# Side-chain swaps in a minibinder against an isochorismatase-like protein

The target is an isochorismatase-like domain-containing protein from Staphylococcaceae.

Target sequence: MLIAIDLQNDIFDENGTGYAESTKEVRDGIEARIRQAIDEGESVLYTRNLYPEFEQEKRSLESIRFDEEIFPQFRQLLEDHGDEYVKTFYGIPPEEARKIQKKYGDEVETNRTVEFVGAETNVCVLANIMVIQNIFPQADITLNKDLSASTDRALHDKTIDVLSNMNVFIIGKGGK

Starting minibinder sequence: LYPVRAIMALQGSEEDKRRQRHALMREYEEMLRNPEGLSEHEIAAVKIGLRLAQQIDRGEIEITRR

Modelled complex:
Amino acid sequence: MLIAIDLQNDIFDENGTGYAESTKEVRDGIEARIRQAIDEGESVLYTRNLYPEFEQEKRSLESIRFDEEIFPQFRQLLEDHGDEYVKTFYGIPPEEARKIQKKYGDEVETNRTVEFVGAETNVCVLANIMVIQNIFPQADITLNKDLSASTDRALHDKTIDVLSNMNVFIIGKGGK
Amino acid sequence: LYPVRAIMALQGSEEDKRRQRHALMREYEEMLRNPEGLSEHEIAAVKIGLRLAQQIDRGEIEITRR
């Protein structure tokens, strides 16, 4: 199972409100990983973060809609092959997590592999690793550190260290 | 059948891990040549495990866990 976190214009587009320049370094590898999951018959899940109503009162609707859109590089792949889960805070909400548990429980019991990619490493990626650990305690949780982005490199690296002590396998290139 | 776990849990020297990894790769290749009795999810897990083993063997990725 591949889980892609918040592959949206907010973080990935240079005009996005939360733009992380480090997404330039990971986006091509993330696309390749999604295509590989499809070719291998691996289930692809993805989150879409929507701004809550109290944020909508503070910002233009045009800016909000742009930020919420899936980044063009991933859009067709995720629409054609992915299963979307909506959230308004850092973690997938309990109702959506229960839907994942019901739909994918037999798959995860069989192959047990869950890999995370996306953004931000120290925020939504971290949060949703915890959500998935709770619904699939038997799963082999993996974070691909070279396919995870953050606005803060130091917090990214610290989060990798924390997760490696929380029964999470870290994969990626050594030294980079 | 936990192909990814088996690759990630290898222990010993780098030489011992490489030898064990190559043995698992041969096993996974055989399972994919003769997939009778494997479910779709099991076949996908073996493909993922084989690909991961190949990437590690080529030095394209490393696995770390404390």

All structures and effects described here are computed rather than measured, and real binding may differ.

## Round 1: R5K

R5K, in the binder's first helix, is predicted to boost binding. The arginine forms a salt bridge with target D140 but also sits near the like charge of target R112. Lysine stays against D140 and near R112, without the salt bridge. Elsewhere, binder M8 trades target T142 for I171, and binder T64 settles against target I170, while binder I61 and I63 lose touch with target G172 and I171, respectively. These mixed changes do not clearly explain the gain. The K5 design becomes the incumbent.

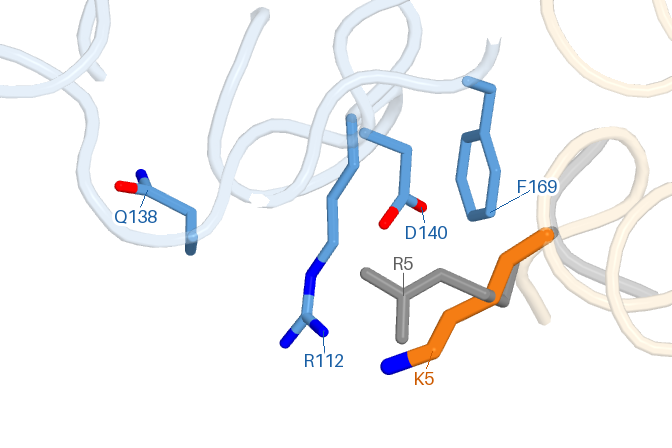
R5K near target R112, Q138, D140 and F169, with the old side chain in gray, the new one in orange and target residues in blue. Here and below, any dashes link polar atoms that lie close in one sampled model; a bond that most other predictions lack is treated as absent in the text.

## Round 2: R66K

Swapping the binder's C-terminal R66 for lysine leaves predicted binding about the same. The arginine rests against target S164 and hydrogen bonds to its backbone, whereas lysine leans on target N165. That hydrogen bond seems dispensable at this end of the chain. The incumbent keeps R66.

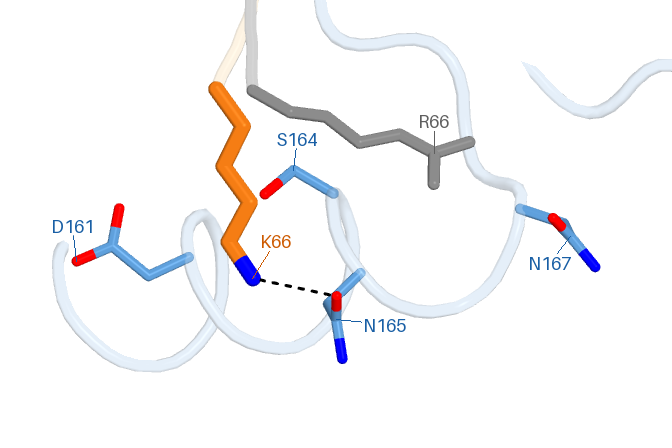
R66K with target D161, S164, N165 and N167.

## Round 3: L1G

L1G, at the other end of the binder, is expected to make little difference to binding. Leucine only grazes target T110, and glycine has no lasting contact with the target, so there appears to be little side-chain packing to lose. L1 stays.

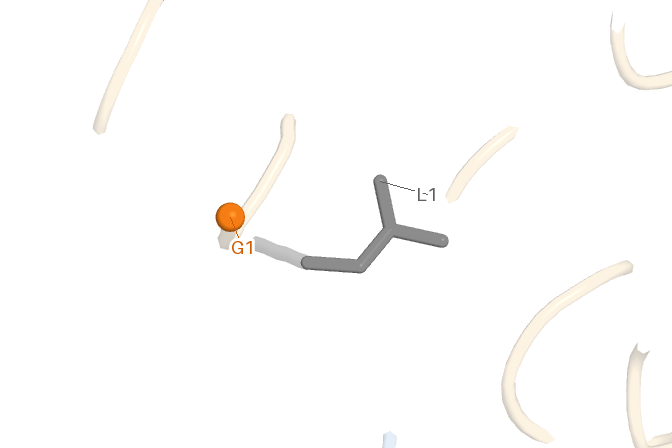
L1G, with no target residue close enough to be drawn.

## Round 4: G59L

The G59L variant is expected to be a much weaker binder. G59 lies in the loop leading to the binder's C-terminal strand and brushes target G174 and G175. With leucine there, the binder cannot be placed on the target with any certainty. Glycine allows backbone angles and close approaches that other residues resist, and this loop may need either to position the strand. The swap is dropped.

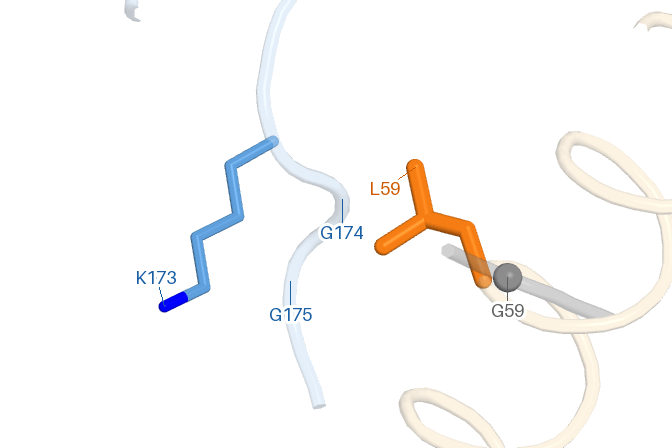
G59L, laid onto the earlier design's pose, beside target K173, G174 and G175.

## Round 5: Y2H/S39T/G59E/E62W

Together, Y2H/S39T/G59E/E62W are predicted to diminish binding sharply. In the incumbent, binder Y2 lies against target R112, and the loop residues S39 and G59 lightly touch target T110 and G174/G175, respectively. Binder E62, in the strand, pairs backbone to backbone with target G172 and hydrogen bonds to the backbone of G175.

The variant has no reliable docked arrangement, so there are no new contacts to compare. Losing G59 is a plausible cause given round 4, but the effects cannot be separated. None of the swaps is kept.

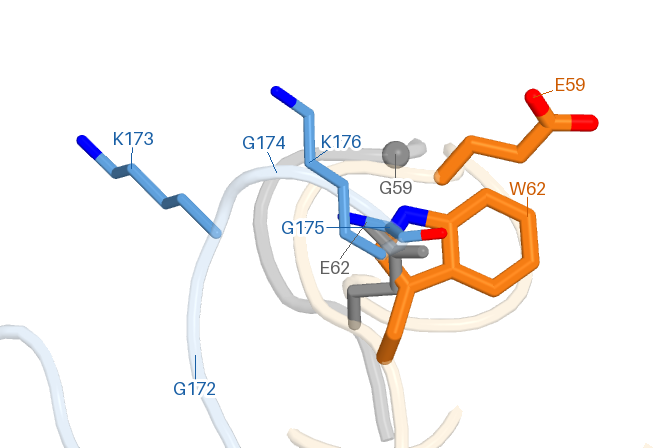
E62W and G59E beside target G172, K173, G174, G175 and K176.

## Round 6: K5Q/A45Q/K47H/Q55N

K5Q/A45Q/K47H/Q55N yields what is expected to be a far weaker binder. Beforehand, binder K5 meets target D140, and in the binder's third helix A45 sits against target N111, K47 lies along target E40, and Q55 skims target Q36. Afterward, the modelled binder has no dependable position.

The swaps remove lysines from beside acidic target residues and put a longer side chain where alanine fits. Lost charge complementarity or crowding could each contribute. The incumbent stands.

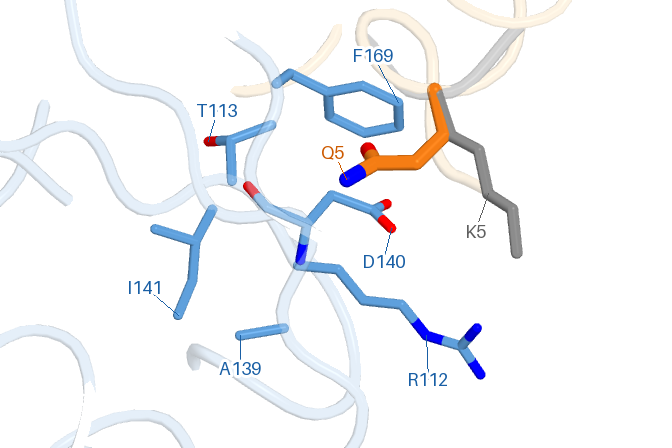
K5Q, laid onto the earlier design's pose, near target R112, T113, D140 and F169.

## Round 7: E27R/A44S

The pair E27R/A44S is predicted to boost binding. Binder position 27, in the second helix, makes no persistent target contact with either side chain. A44, in the third helix, only just reaches target E40, G41 and N111, while S44 hydrogen bonds to the backbone of target E40 and G41. Binder I48 also comes to rest on target E40.

Serine adds a hydroxyl with little bulk, which suits exposed backbone where a target helix runs into a loop. It is the likelier contributor, though an indirect effect of R27 cannot be excluded. Both swaps pass into the new incumbent.

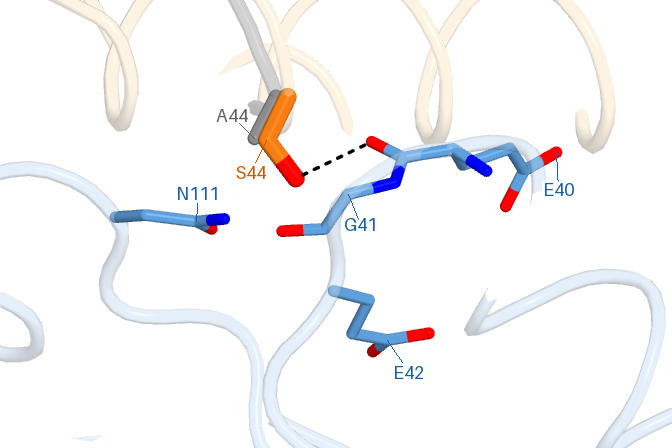
A44S with target E40, G41, E42 and N111.

## Round 8: Y2H

On its own, Y2H is predicted to diminish binding greatly. In the binder's N-terminal loop, tyrosine both lies against target R112 and hydrogen bonds to it. Histidine keeps the packing but loses the bond.

Distant contacts shift too. Binder I61, I63 and R65 pick up target G172, I171 and F169, respectively. Binder M8 and T64 let go of target I171 and I170, and binder E60 loses a backbone hydrogen bond with target G174. In this background, the shorter ring seems to give up a polar anchor without finding another. The incumbent retains Y2.

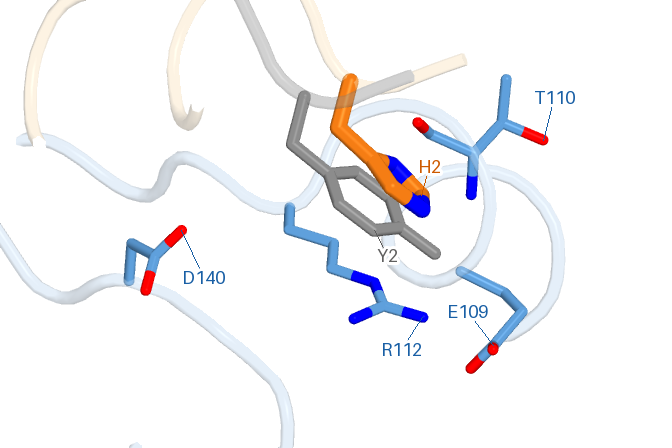
Y2H near target E109, T110, R112 and D140.

## Round 9: M8Q/E62L

A much weaker binder is expected from M8Q/E62L. Binder M8 reaches from the first helix to target F169 and I171, and binder E62 pairs with the backbone of target G172. The variant finds no well-defined placement.

Glutamine is close to methionine in length, but its polar amide is a poor match for those hydrophobic side chains. Leucine could in principle keep the backbone pairing, although this is another large loss involving E62. Neither swap can be singled out, and both are discarded.

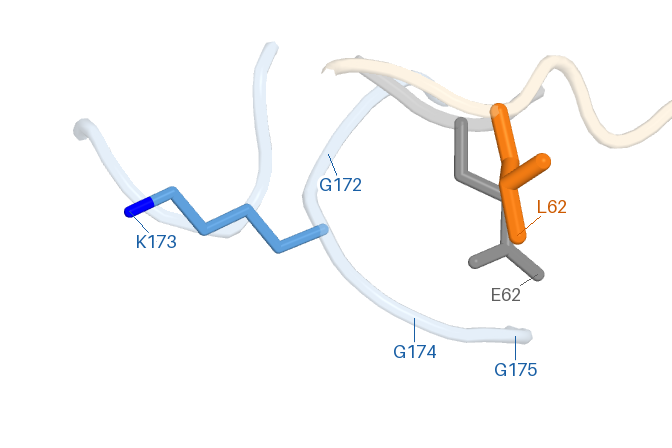
E62L beside target G172, K173, G174 and G175.

## Round 10: E42D

Shortening binder E42 to aspartate is predicted to diminish binding steeply. Glutamate, early in the third helix, presses against target T110, which aspartate hardly reaches. Binder S44 also loses its hydrogen bonds to the backbone of target E40 and G41, and binder I48 slips off target E40. The charge is unchanged, so the shorter side chain may alter how this helix seats in the present design. The incumbent is unchanged.

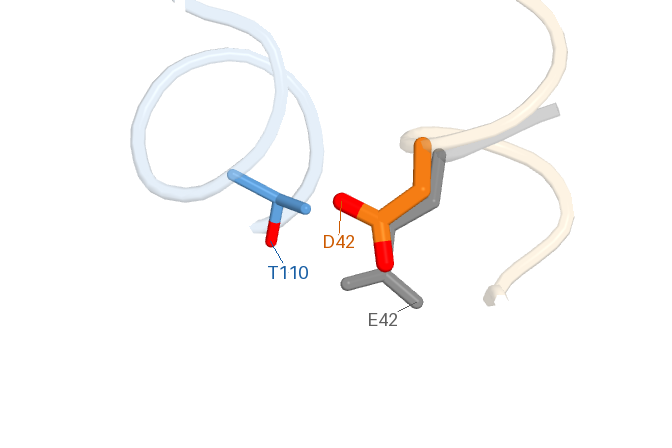
E42D next to target T110.

## Round 11: L10M

With L10M, the design is expected to be a stronger binder. Neither side chain at this binder loop position keeps contact with the target. Nearby, however, binder V4 gains target F169 and binder K5 forms a salt bridge with target D140. Binder I61 also regains target G172, while the contacts of binder M8 with I171, T64 with I170 and E60 with G174 disappear.

The effect is presumably indirect, perhaps a small adjustment of the first helix. The M10 design takes over as the incumbent.

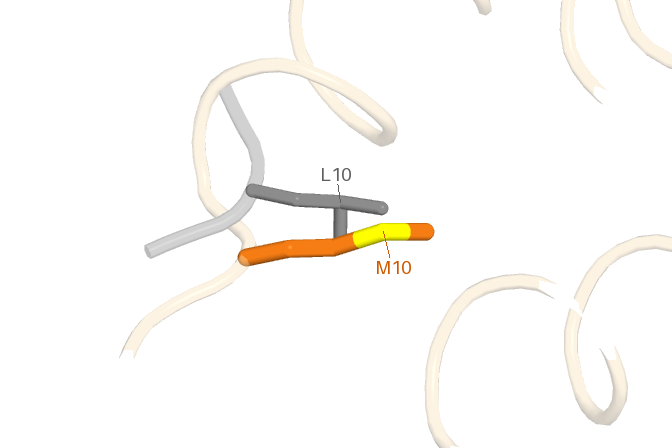
L10M, which has no target residue near enough to show.

## Round 12: H41R/I61M

H41R/I61M is predicted to diminish binding. Binder position 41, in the third helix, touches target E107 and T110 with either side chain, and arginine makes no salt bridge to E107. Position 61, just before the binder's strand, likewise keeps target I171 and G172. The contacts do not account for the loss, though longer, more flexible side chains may cost more to hold in place. H41 and I61 remain.

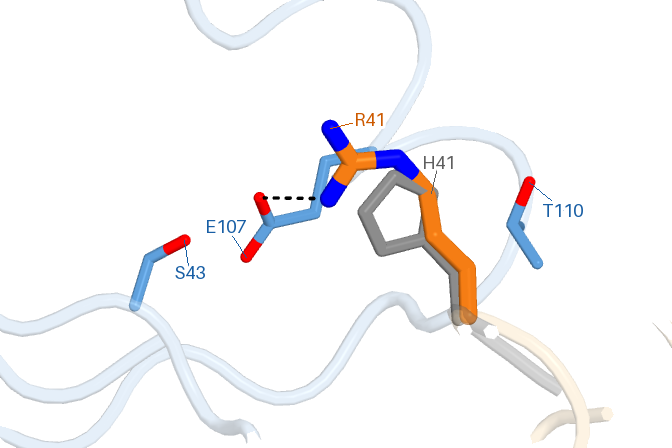
H41R with target S43, E107 and T110.

## Round 13: Y2H/E14P/E40K/E42D

The combination Y2H/E14P/E40K/E42D is predicted to boost binding, even though Y2H and E42D each fared badly alone. This time binder H2 keeps against target R112 and hydrogen bonds to target D140, while binder D42 holds the contact with target T110. Binder positions 14 and 40, in the second and third helices, stay clear of the target before and after.

The N-terminus engages more closely: binder L1 pairs with the backbone of target R112, P3 meets target T113, and K5 reaches target F169 while escaping the like charge of R112. Binder I48 loses target E40. P14, K40 or the previously added M10 may enable this arrangement, but no variant shows which. All of this round's swaps enter the new incumbent.

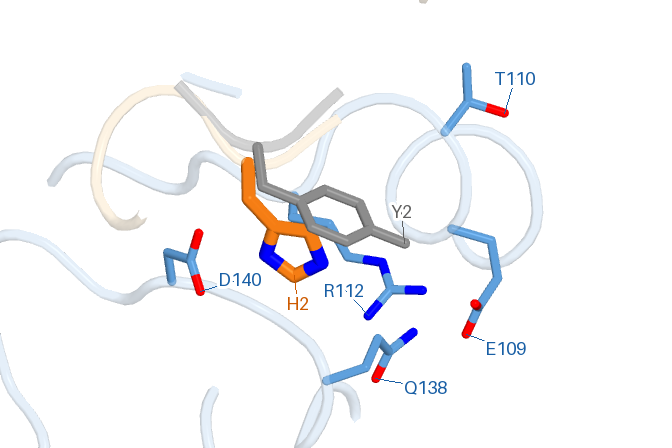
Y2H with target E109, T110, R112, Q138 and D140.

## Round 14: K47Y

K47Y gives a design expected to bind more weakly. Lysine and tyrosine both lie against target E40, but tyrosine offers that acid no positive charge. Binder I48 and L52 gain target T113 and I171, respectively, while binder P3 leaves T113 and binder S44 loses its hydrogen bonds to the backbone of target E40 and E42. The ring may nudge the third helix, with the added packing failing to repay the polar losses. The incumbent keeps K47.

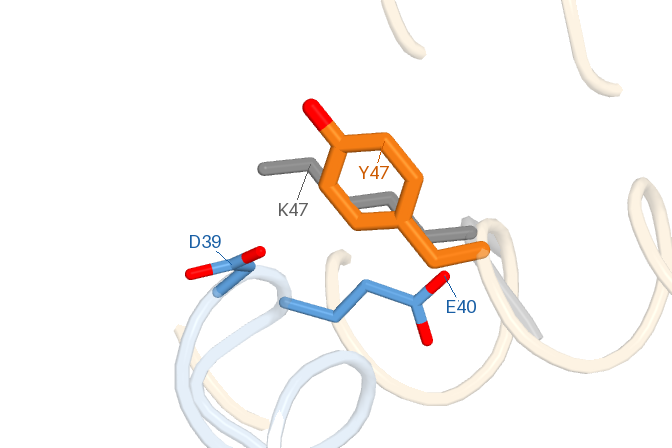
K47Y beside target D39 and E40.

## Round 15: H2F/V4L/K5Y/S44V

H2F/V4L/K5Y/S44V is predicted to diminish binding. Binder F2 still rests on target R112, but its side chain cannot hydrogen bond to D140. L4 keeps target F169 and adds D140, whereas Y5 gives up the salt bridge and F169, only grazing D140. V44 touches target G41 and E42 but lacks serine's hydrogen bonds to the backbone.

Binder L1, P3 and D42 also lose their holds on target R112, T113 and T110, respectively. Trading polar partners for hydrophobic bulk probably suits this surface poorly, though individual effects are unresolved. The swaps are set aside.

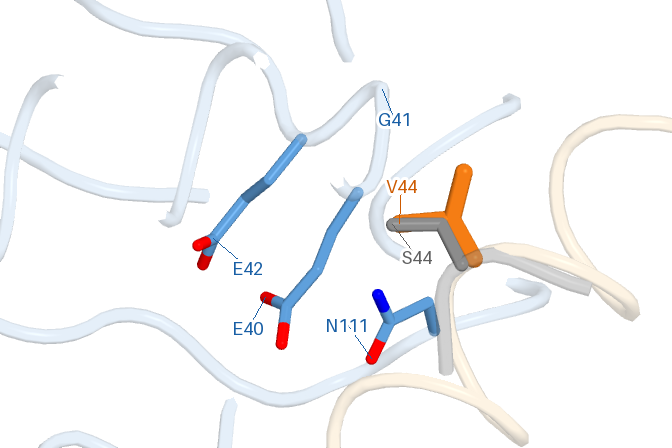
S44V with target E40, G41, E42 and N111.

## Round 16: R65M

Predicted binding is essentially unchanged by R65M, just past the binder's strand. Arginine lies across target N167, V168 and F169 and hydrogen bonds to N167. Methionine keeps the packing without the bond, suggesting that a long side chain serves here with or without a charge. R65 stays in the incumbent.

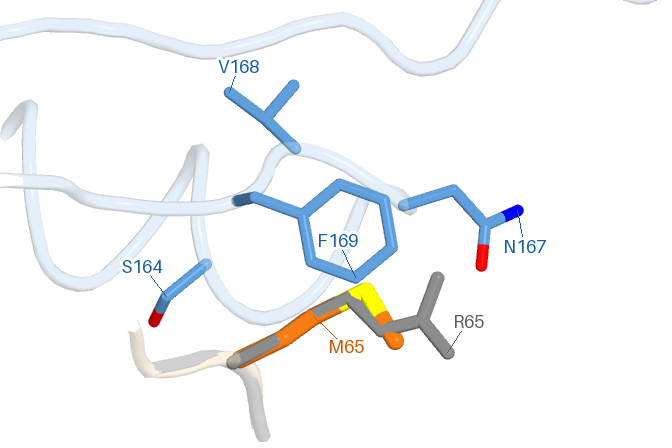
R65M near target S164, N167, V168 and F169.

## The resulting design

The best design is the incumbent from round 13, carrying Y2H/R5K/L10M/E14P/E27R/E40K/E42D/A44S. It is expected to be a far stronger binder than the starting design, and its interface is modelled with confidence.

Final sequence: LHPVKAIMAMQGSPEDKRRQRHALMRRYEEMLRNPEGLSKHDISAVKIGLRLAQQIDRGEIEITRR

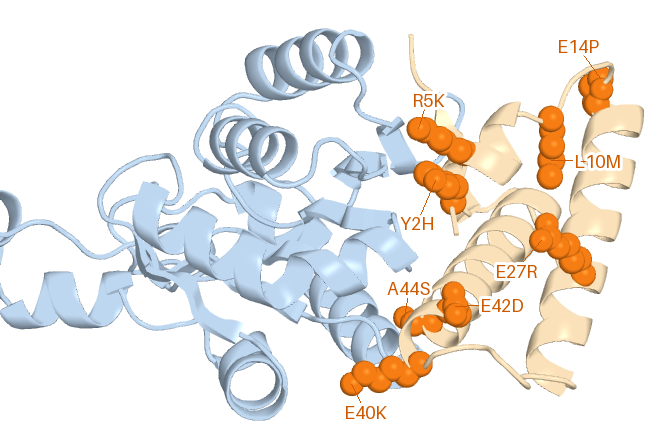
The final complex, with the target in pale blue, the binder in pale orange and side chains that differ from the start as orange spheres.

## What this target wants

The predictions favor a binder strand that pairs with the target's strand, through the backbones of binder E62 and T64 with target G172 and I170. Hydrophobic binder V4, M8, I61 and I63 cover target F169 and I171. Glycine is favored at binder position 59, while positions 65 and 66 tolerate the other long side chains tried.

Around target R112 and D140, the predictions favor a hydrogen-bonding ring at binder position 2 and lysine at 5. Along the third helix, they favor a small hydroxyl at 44 for the backbone of target E40 and E42, and positive side chains at 47 and, though never varied, 51 beside target E40. Binder H41 and D42 meet target T110, with A45 against N111.

The modelled outcomes argue against adding bulk at binder position 59, removing the lysines that face target acids, or exchanging the polar residues at 2, 5 and 44 for hydrophobic ones. They also argue against judging a swap out of context: H2 and D42 are each strongly disfavored alone in an earlier background, yet both belong to the design predicted to bind best.